Fitting a two-helix minibinder to a DUF4406 protein

A helical surface that mixes glycines, bulky hydrophobic side chains and charges poses a problem of both shape and chemistry. A binder has to cover the nonpolar patches without crowding them, while leaving charged groups a partner or access to water. The surface here belongs to a DUF4406 domain-containing protein from Bacteroides reticulotermitis, and the binder is a 92-residue minibinder. All structures and binding effects are predictions from modelled interfaces, and none is measured.

Target sequence: MKQTYISIPITGHNIDTQRRKAERIKEQIPNSISPFDIVDGTDESYGYYMGKDIEYLLDNCDTIFMCDGWEKSKGCSLEKCAADIYGLKILFENESNILGF

Starting binder sequence: NSESESLEERLARLEDMASHLEEFMDWAKEEYRRNNGEEGEEGDDDGEEDEEEAEAAAAMYARMYRAFAAIYAALKRRIERVKREIAEREAS

Computed backbone of the complex, before any changes:
């Protein structure tokens, strides 16, 4: 069964705060994954993170969950663009019962 | 929200995204070259594991490049659609 990818803004945010938000969302969405599960570390380039995340998304997921703030996040916007192109189901935090705080 | 975004604002946003994809594609291509077919940095000692790791990395970057390129192609089509909408509006 394919997973739900949690698209969460990271660049320009406190990483610990975003990691905790991702974990809280994962507790509420069965069979979900976040960027923090795919690549954990800070020694790689932004391109590396985006490449790994996009590859995982397209290979393993049938649903993307867009966290609030995604519109101003270039990474999240790219992930949504990819999901649109490949026909993934797109869910939004602001239209859900999922608590991300 | 789409209601507050003009066609011109949407075009600018889409073109900015396309520019970022071009950067990712260039980066993936360069990483591919670094890991493929030439005497690259294999650490201090040559070894079969180092060569296997380089081949695996090159394959990974090639997959990344193709994914970015596919997204880029679709995005360029959307950009052309928005440009046509602007032209049609200005012709009315």
């Amino acid at each position: 069964m394919k997973q739900t990818y949690i698209s969460i803004p990271i660049t320009g945010h406190n990483i610990d705060t975003q990691r905790r938000k991702a974990e809280r969302i994962k507790e509420q969405i069965p069979n979900s994954i976040s960027p923090f599960d795919i690549v954990d570390g800070t020694d790689e380039s932004y391109g590396y993170y985006m490449g790994k995340d996009i590859e995982y998304l397209l290979d393993n997921c049938d649903t993307i969950f867009m966290c609030d703030g995604w519109e101003k996040s270039k990474g999240c916007s790219l992930e949504k663009c990819a999901a649109d192109i490949y026909g993934l189901k797109i869910l939004f935090e602001n239209e859900s019962n999922i608590l991300g705080f | 929200n789409s209601e507050s975004e003009s066609l011109e604002e949407r075009l600018a946003r889409l073109e900015d995204m396309a520019s970022h994809l071009e950067e990712f594609m260039d980066w993936a291509k360069e990483e591919y070259r670094r890991n493929n077919g030439e005497e690259g940095e294999e650490g201090d000692d040559d070894g079969e594991e180092d060569e296997e790791e380089a081949e695996a990395a090159a394959a990974m970057y090639a997959r990344m490049y193709r994914a970015f390129a596919a997204i880029y192609a679709a995005l360029k089509r959307r950009i052309e659609r928005v440009k046509r909408e602007i032209a049609e509006r200005e012709a009315s």

In the starting model, the binder's first helix lays Met17, His20, Leu21, Phe24 and Trp27 across the target, from Lys74, Ser77 and Leu78 to the stretch between Ser45 and Met50. The second helix puts Met60, Met64 and Phe68 against target residues from Tyr48 to Lys52, and Ile71 and Ala74 against target Ala82 and Ile85. Binder Arg63 and Arg78 form salt bridges with target Glu55 and Asp84, respectively. Each mutant is built on and compared with the reference, the best design so far, which at first is this one.

Binding to the target, given R63Y, is predicted to drop. Arg63, on the binder's second helix, pairs with target Glu55. Tyrosine can donate a hydrogen bond but has no positive charge, so loss of the salt bridge is a plausible cause. The mutant has no reliable bound model, and the starting design remains the reference.

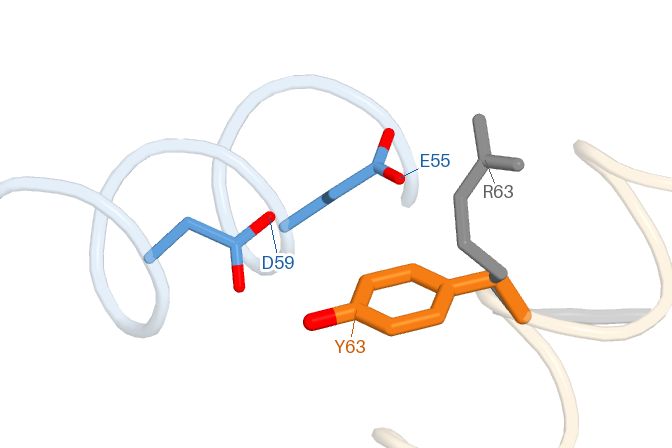
R63Y overlaid on the earlier pose near target Glu55 and Asp59, with the old side chain gray, the new one orange and target residues blue. Throughout, dashed lines are the polar contacts of just the one model drawn; the text counts only contacts that most of the models share.

Probably, F24S/A67S/L75E leaves the binder holding the target less tightly, according to the prediction. Binder Phe24 covers target Tyr46, Gly47, Met50 and Leu78, while Ala67 and Leu75 only graze target Ile54 and Cys81. All three replacements bring polar groups to largely nonpolar surroundings, where shedding water would be costly. The mutant cannot be placed with confidence, the separate effects are unknown, and it is dropped.

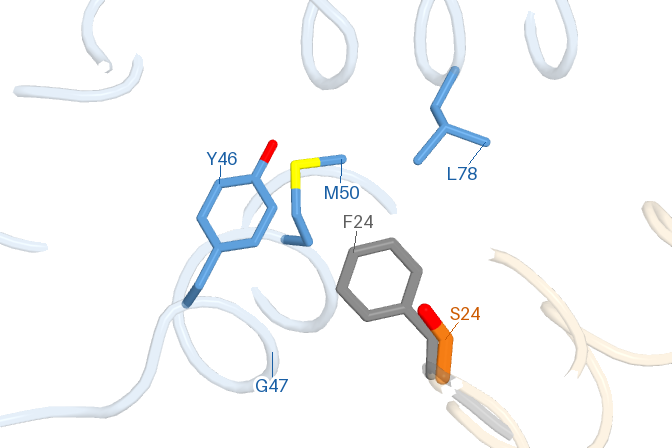
F24S overlaid on the earlier pose, with target Tyr46, Gly47, Met50 and Leu78.

The flag on F24L is a possible large gain in predicted affinity. Leucine keeps only Tyr46 among the target residues that the phenyl ring covers. A turn away on the first helix, however, binder His20 now hydrogen-bonds to target Tyr46 and packs against both Tyr46 and Leu78. The smaller, still hydrophobic side chain seems to let the helix settle and the histidine engage, so a residue can give up contacts of its own to the benefit of the interface. F24L becomes the reference.

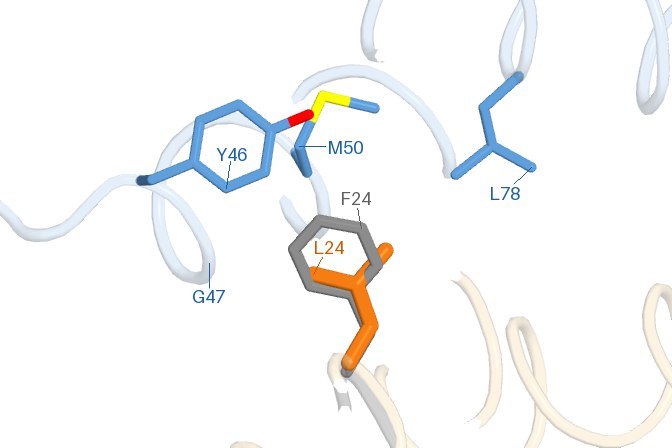
F24L with target Tyr46, Gly47, Met50 and Leu78.

Next to the reference, the L21I/R63A/I71M mutant is predicted to bind much worse. Binder Ile21 still meets target Leu78, as leucine does, and Met71 keeps target Ala82 while also reaching Leu78. Ala63 gives up the salt bridge to target Glu55 and finds no lasting partner. That loss is the most visible suspect and agrees with R63Y, although a poorer fit of either new hydrophobic side chain could contribute. The mutations are discarded.

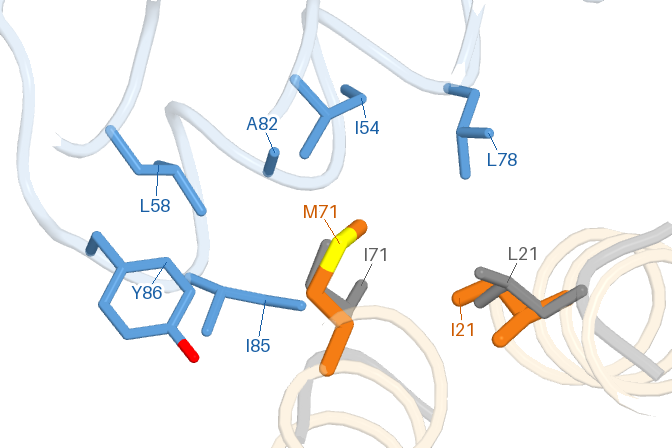
I71M and L21I with target Ile54, Leu58, Leu78, Ala82, Ile85 and Tyr86.

If the binder takes on M17F, its engagement with the target is expected to be severely impaired. In the reference, Met17 on the first helix lies against target Ser77, Leu78 and Cys81. Phenylalanine keeps Ser77 and Cys81 but loses Leu78. A flexible methionine can presumably follow this surface in a way that a rigid ring cannot, so added hydrophobic bulk is no substitute for shape. Met17 stays.

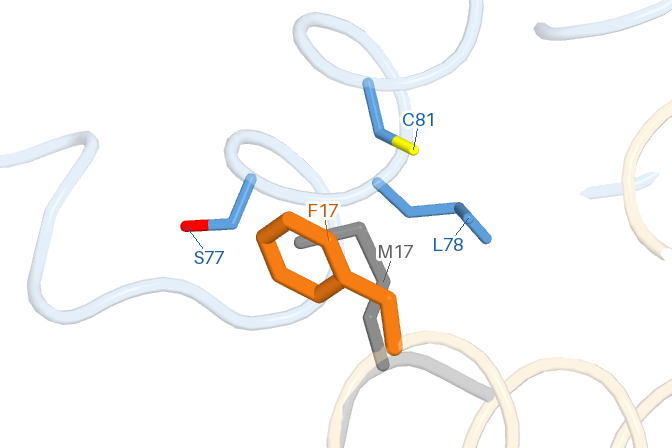
M17F with target Ser77, Leu78 and Cys81.

Scoring W27M/I71W/L75Y suggests much poorer predicted binding. The mutant removes the binder's indole from target Gly47 and Tyr48. It also puts large rings on the second helix, where Ile71 rests on target Ala82 and Leu75 skims Cys81 and Ile85. Lost cover at one end and crowding at the other are both plausible, but no trustworthy pose emerges to tell them apart. The reference is unchanged.

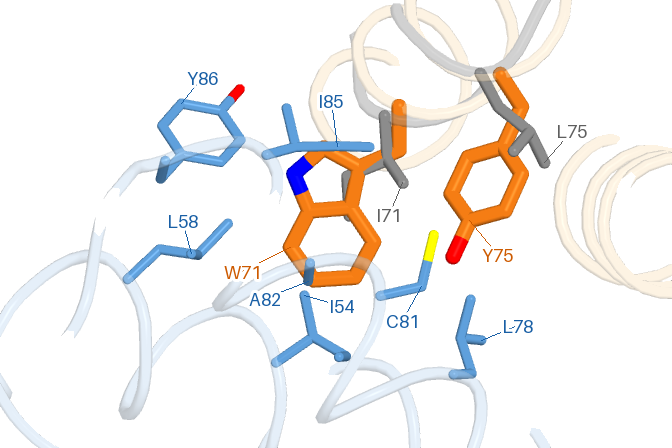
I71W and L75Y overlaid on the earlier pose, with target residues including Leu78, Cys81, Ala82 and Ile85.

Given Y61H/F68L/A70I, predicted binding falls steeply. Binder Tyr61 and Ala70 have only glancing contact with target Tyr48 and Tyr86, whereas Phe68 sits on target Met50 and Gly51. Glycine has no side chain and leaves a shallow patch that a flat ring can cover, perhaps better than a branched leucine. With an uncertain pose and three simultaneous changes, this is only a hypothesis, and none of them is kept.

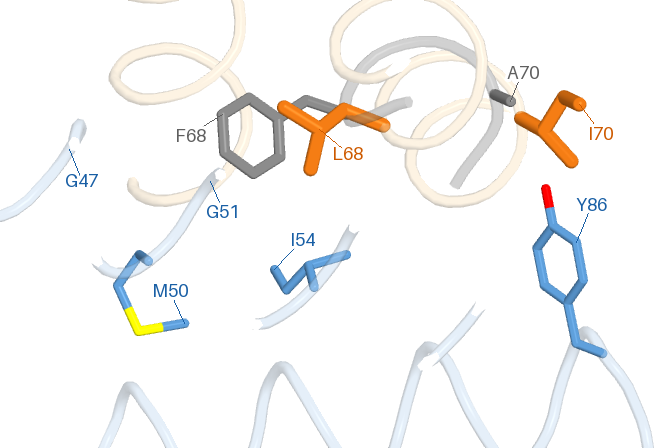
F68L and A70I with target Gly47, Met50, Gly51, Ile54 and Tyr86.

R63L/F68W/A74I probably leaves the binder far less tightly attached, by the modelling. Leucine cannot replace the binder's charge opposite target Glu55, and tryptophan needs more room than phenylalanine over target Met50 and Gly51. Isoleucine adds bulk where the small binder Ala74 already meets target Ile85. Any of these could upset the seating of the second helix. The modelling finds no dependable arrangement, and the mutant is set aside.

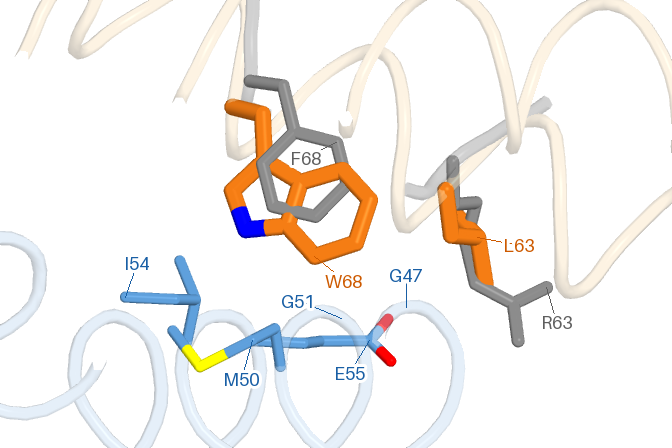
F68W and R63L overlaid on the earlier pose, with target Gly47, Met50, Gly51, Ile54 and Glu55.

For Y61M/R63H/F68S, the flag is a possible large loss of computed affinity. Besides altering the binder's light contact with target Tyr48, this mutant strips the ring from target Met50 and Gly51. It also offers target Glu55 a histidine, which is shorter than arginine and mostly neutral at physiological pH. The pose is again uncertain, the causes cannot be separated here, and the reference stands.

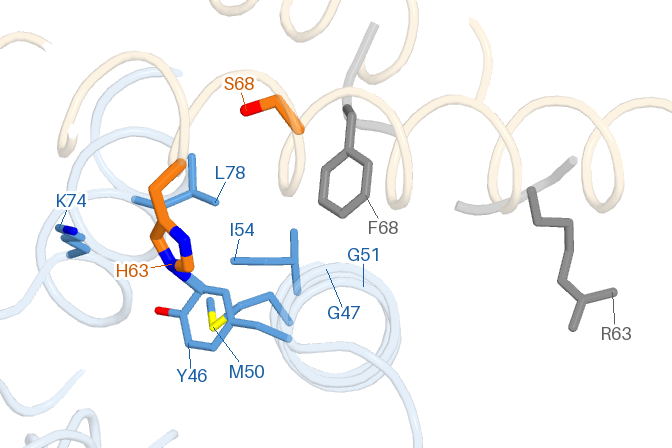
F68S and R63H with target residues including Tyr46, Gly47, Met50, Gly51 and Ile54.

Compared with the reference, the F68M mutant is predicted to bind worse. This change tests binder position 68 alone. Methionine only brushes target Gly51 and no longer packs against Met50. Since it is also hydrophobic, the result suggests that the broad, flat shape of phenylalanine matters in addition to its nonpolar character. Phe68 is retained.

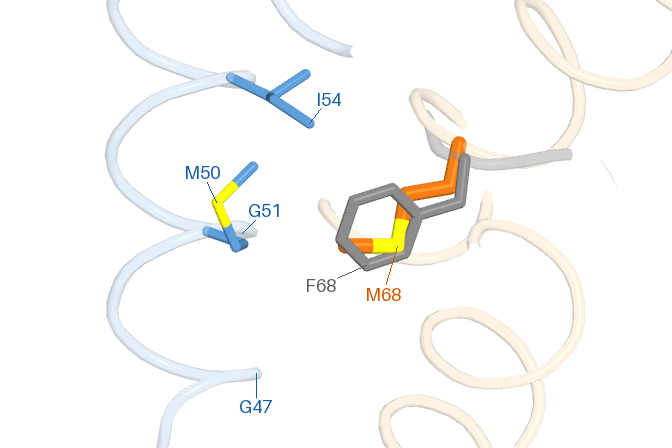
F68M with target Gly47, Met50, Gly51 and Ile54.

If the binder takes on L21E, its modelled engagement will likely be greatly impaired. Leu21, on the first helix, makes a leucine-to-leucine contact with target Leu78. Glutamate may carry its carboxylate into that nonpolar junction, where it would lose water without gaining a partner. No convincing complex is available to check this, and the mutation is not adopted.

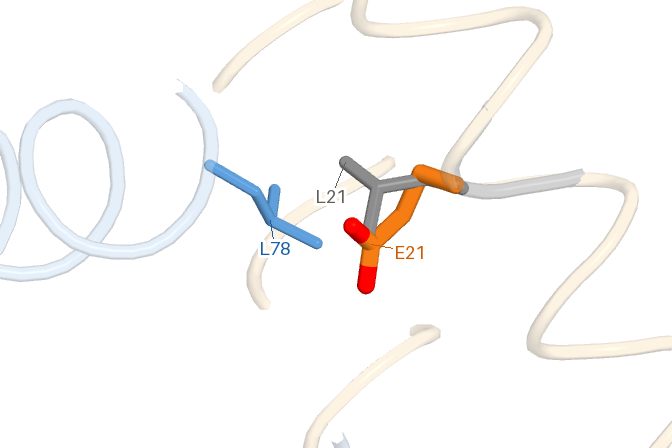
L21E overlaid on the earlier pose beside target Leu78.

Scoring F68S points to far poorer predicted binding. Serine is too small and polar to replace the binder's ring over target Met50 and Gly51, and the mutant has no well-defined pose. This mutation alone is therefore enough to produce a loss like that of Y61M/R63H/F68S. The order of phenylalanine, then methionine, then serine fits a need for broad nonpolar cover, and the reference keeps its ring.

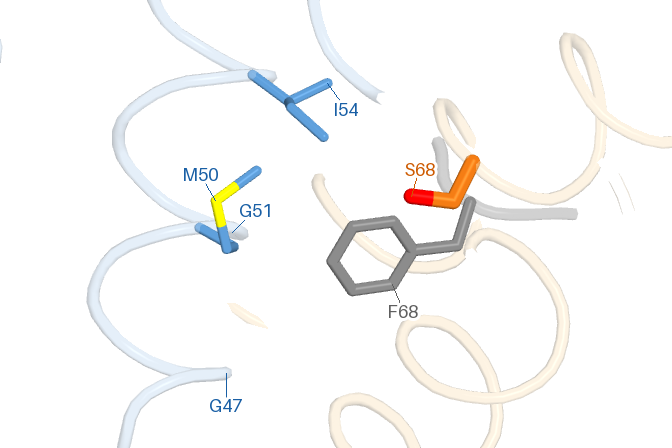
F68S with target Gly47, Met50, Gly51 and Ile54.

With M17R/H20L/I71P, binding is predicted to drop sharply. Arginine brings a charge to the binder's contact with target Ser77, Leu78 and Cys81. Leucine cannot make the hydrogen bond from binder His20 to target Tyr46. Proline, lacking a backbone NH, may kink the second helix where it meets target Ala82. Each is a credible cause, but the complex is too uncertain to assign shares, and the mutant is dropped.

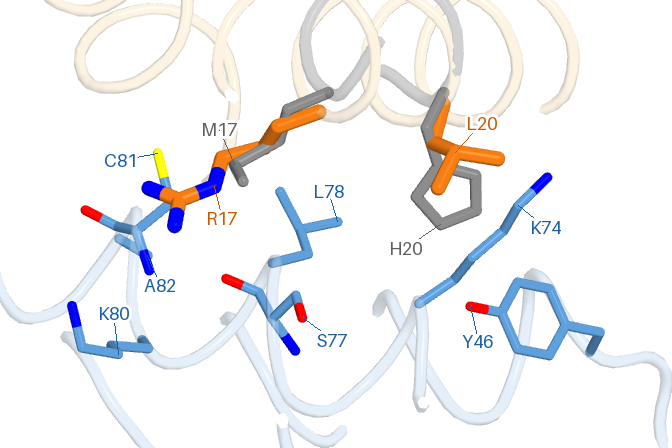
H20L and M17R overlaid on the earlier pose, with target residues including Tyr46, Lys74, Ser77, Leu78 and Cys81.

Probably, Y61L leaves predicted binding about as tight as before. Binder Tyr61 only skims target Tyr48, and leucine makes no persistent contact with the target. Position 61 appears to be peripheral, with a ring that contributes little. As there is no gain, the reference keeps tyrosine.

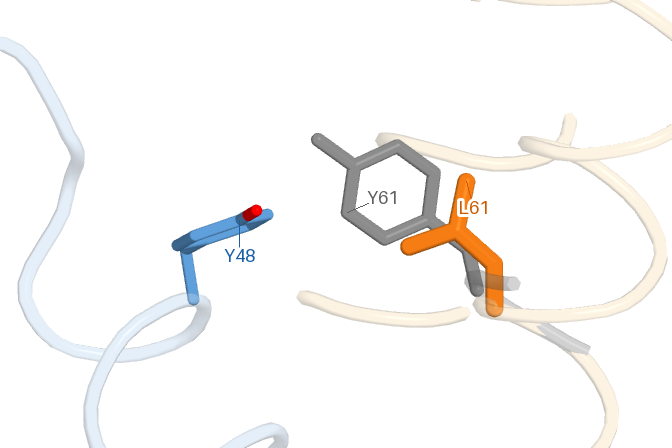
Y61L with target Tyr48.

The flag on R13F/M64F/R78K is a possible gain in predicted affinity. Binder Arg13 has no stable partner on the target, whereas Phe13 packs against Ser77 and Cys81, extending the first helix's footprint. Phe64 covers the same target Tyr48, Gly51 and Lys52 as the methionine it replaces. Lys78 preserves the arginine's salt bridge to target Asp84 and its packing on Ile85. Elsewhere, binder Asp16 gains a salt bridge to target Lys74, and binder Leu75 closes in on target Cys81 and Ile85. The added nonpolar cover around Cys81 is an attractive explanation, but no mutation is tested alone, so the credit belongs to the set. All three join F24L in the new reference.

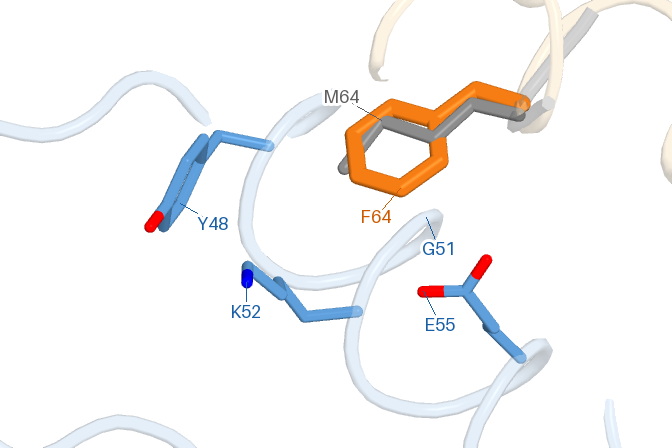
M64F with target Tyr48, Gly51, Lys52 and Glu55.

Next to this reference, the L21K mutant is expected to bind much worse. A long, positively charged side chain replaces the binder's leucine against target Leu78, and no reliable pose results. Glutamate fares similarly on the previous reference, so the sign of the charge seems not to be the issue. Both side chains may simply fit this nonpolar contact poorly. Leu21 stays.

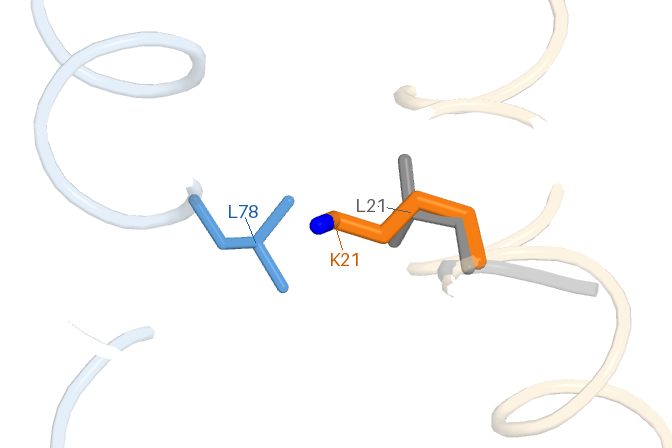
L21K overlaid on the earlier pose beside target Leu78.

If the binder takes on L24V, its predicted engagement will likely be impaired. Valine still touches target Tyr46, and the contact changes appear on the other helix. Binder Leu75 loses target Cys81 and Ile85, and binder Lys78 loses its packing on Ile85, which Ile71 picks up. The shorter, beta-branched residue may shift how the two helices sit on the target. With F24L, this suggests a preference for intermediate size at position 24, and leucine is kept.

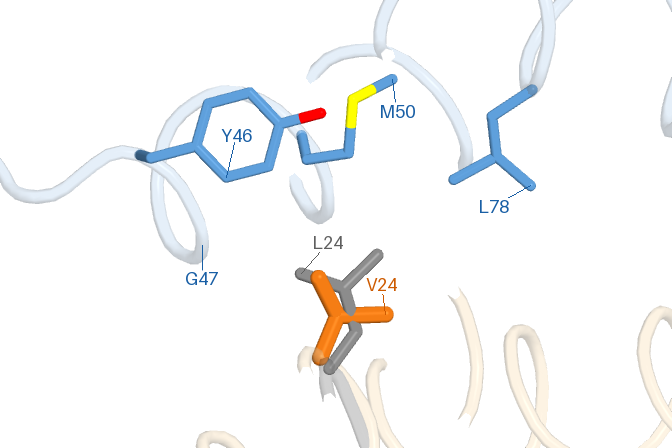
L24V with target Tyr46, Gly47, Met50 and Leu78.

Scoring L21D suggests essentially unchanged predicted binding. Aspartate still lies against target Leu78, binder Leu24 gains contact with target Met50, and binder Lys78 loses its packing on target Ile85. After the glutamate and lysine results, this shows that charge alone cannot account for the behavior of position 21. The shorter aspartate may be easier to accommodate, but the contacts do not explain the difference. The reference keeps leucine.

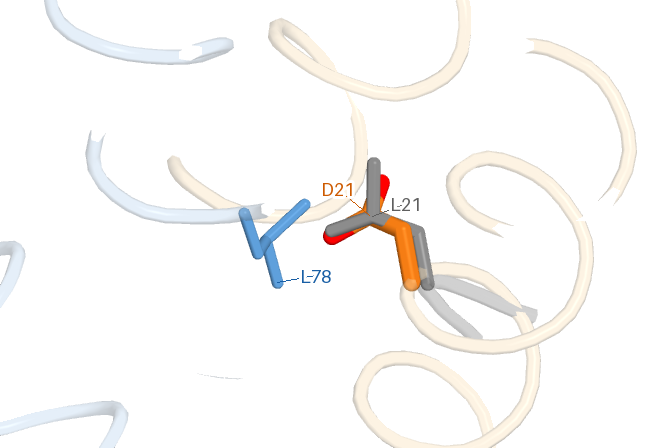
L21D beside target Leu78.

The best design overall is R13F/F24L/M64F/R78K. It has a confidently modelled interface and is predicted to bind far better than the starting design.

Final binder sequence: NSESESLEERLAFLEDMASHLEELMDWAKEEYRRNNGEEGEEGDDDGEEDEEEAEAAAAMYARFYRAFAAIYAALKRKIERVKREIAEREAS

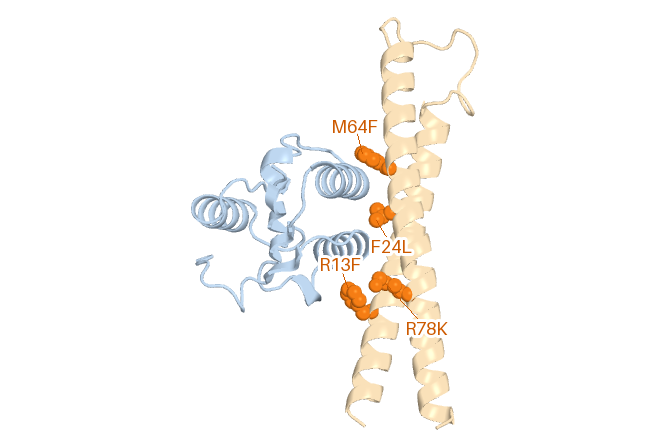
The whole final complex, with the target pale blue, the binder pale orange and the side chains that differ from the start as orange spheres.

On the first helix, the predictions favor nonpolar side chains of the right shape and size. Flexible Met17 suits target Ser77, Leu78 and Cys81, and Leu21 suits target Leu78. A medium-sized Leu24 goes with His20 hydrogen-bonding to target Tyr46. Trp27 covers target Gly47 and Tyr48 in the final model, though it is never varied alone.

On the second helix, they favor a flat Phe68 over target Met50 and Gly51 and a positive Arg63 opposite target Glu55. Ile71, Ala74 and Leu75 supply aliphatic cover around target Cys81, Ala82 and Ile85, and change only in combinations. Phe13 near target Cys81, Phe64 over target Gly51 and Lys78 opposite target Asp84 are favored as a group, accompanied by a salt bridge from binder Asp16 to target Lys74.

The predictions argue against phenylalanine at binder positions 17 and 24, valine at 24, giving up the ring at 68 or the charge at 63, and long charged side chains at 21. Aspartate at 21 and leucine at 61 appear tolerated, with no predicted benefit.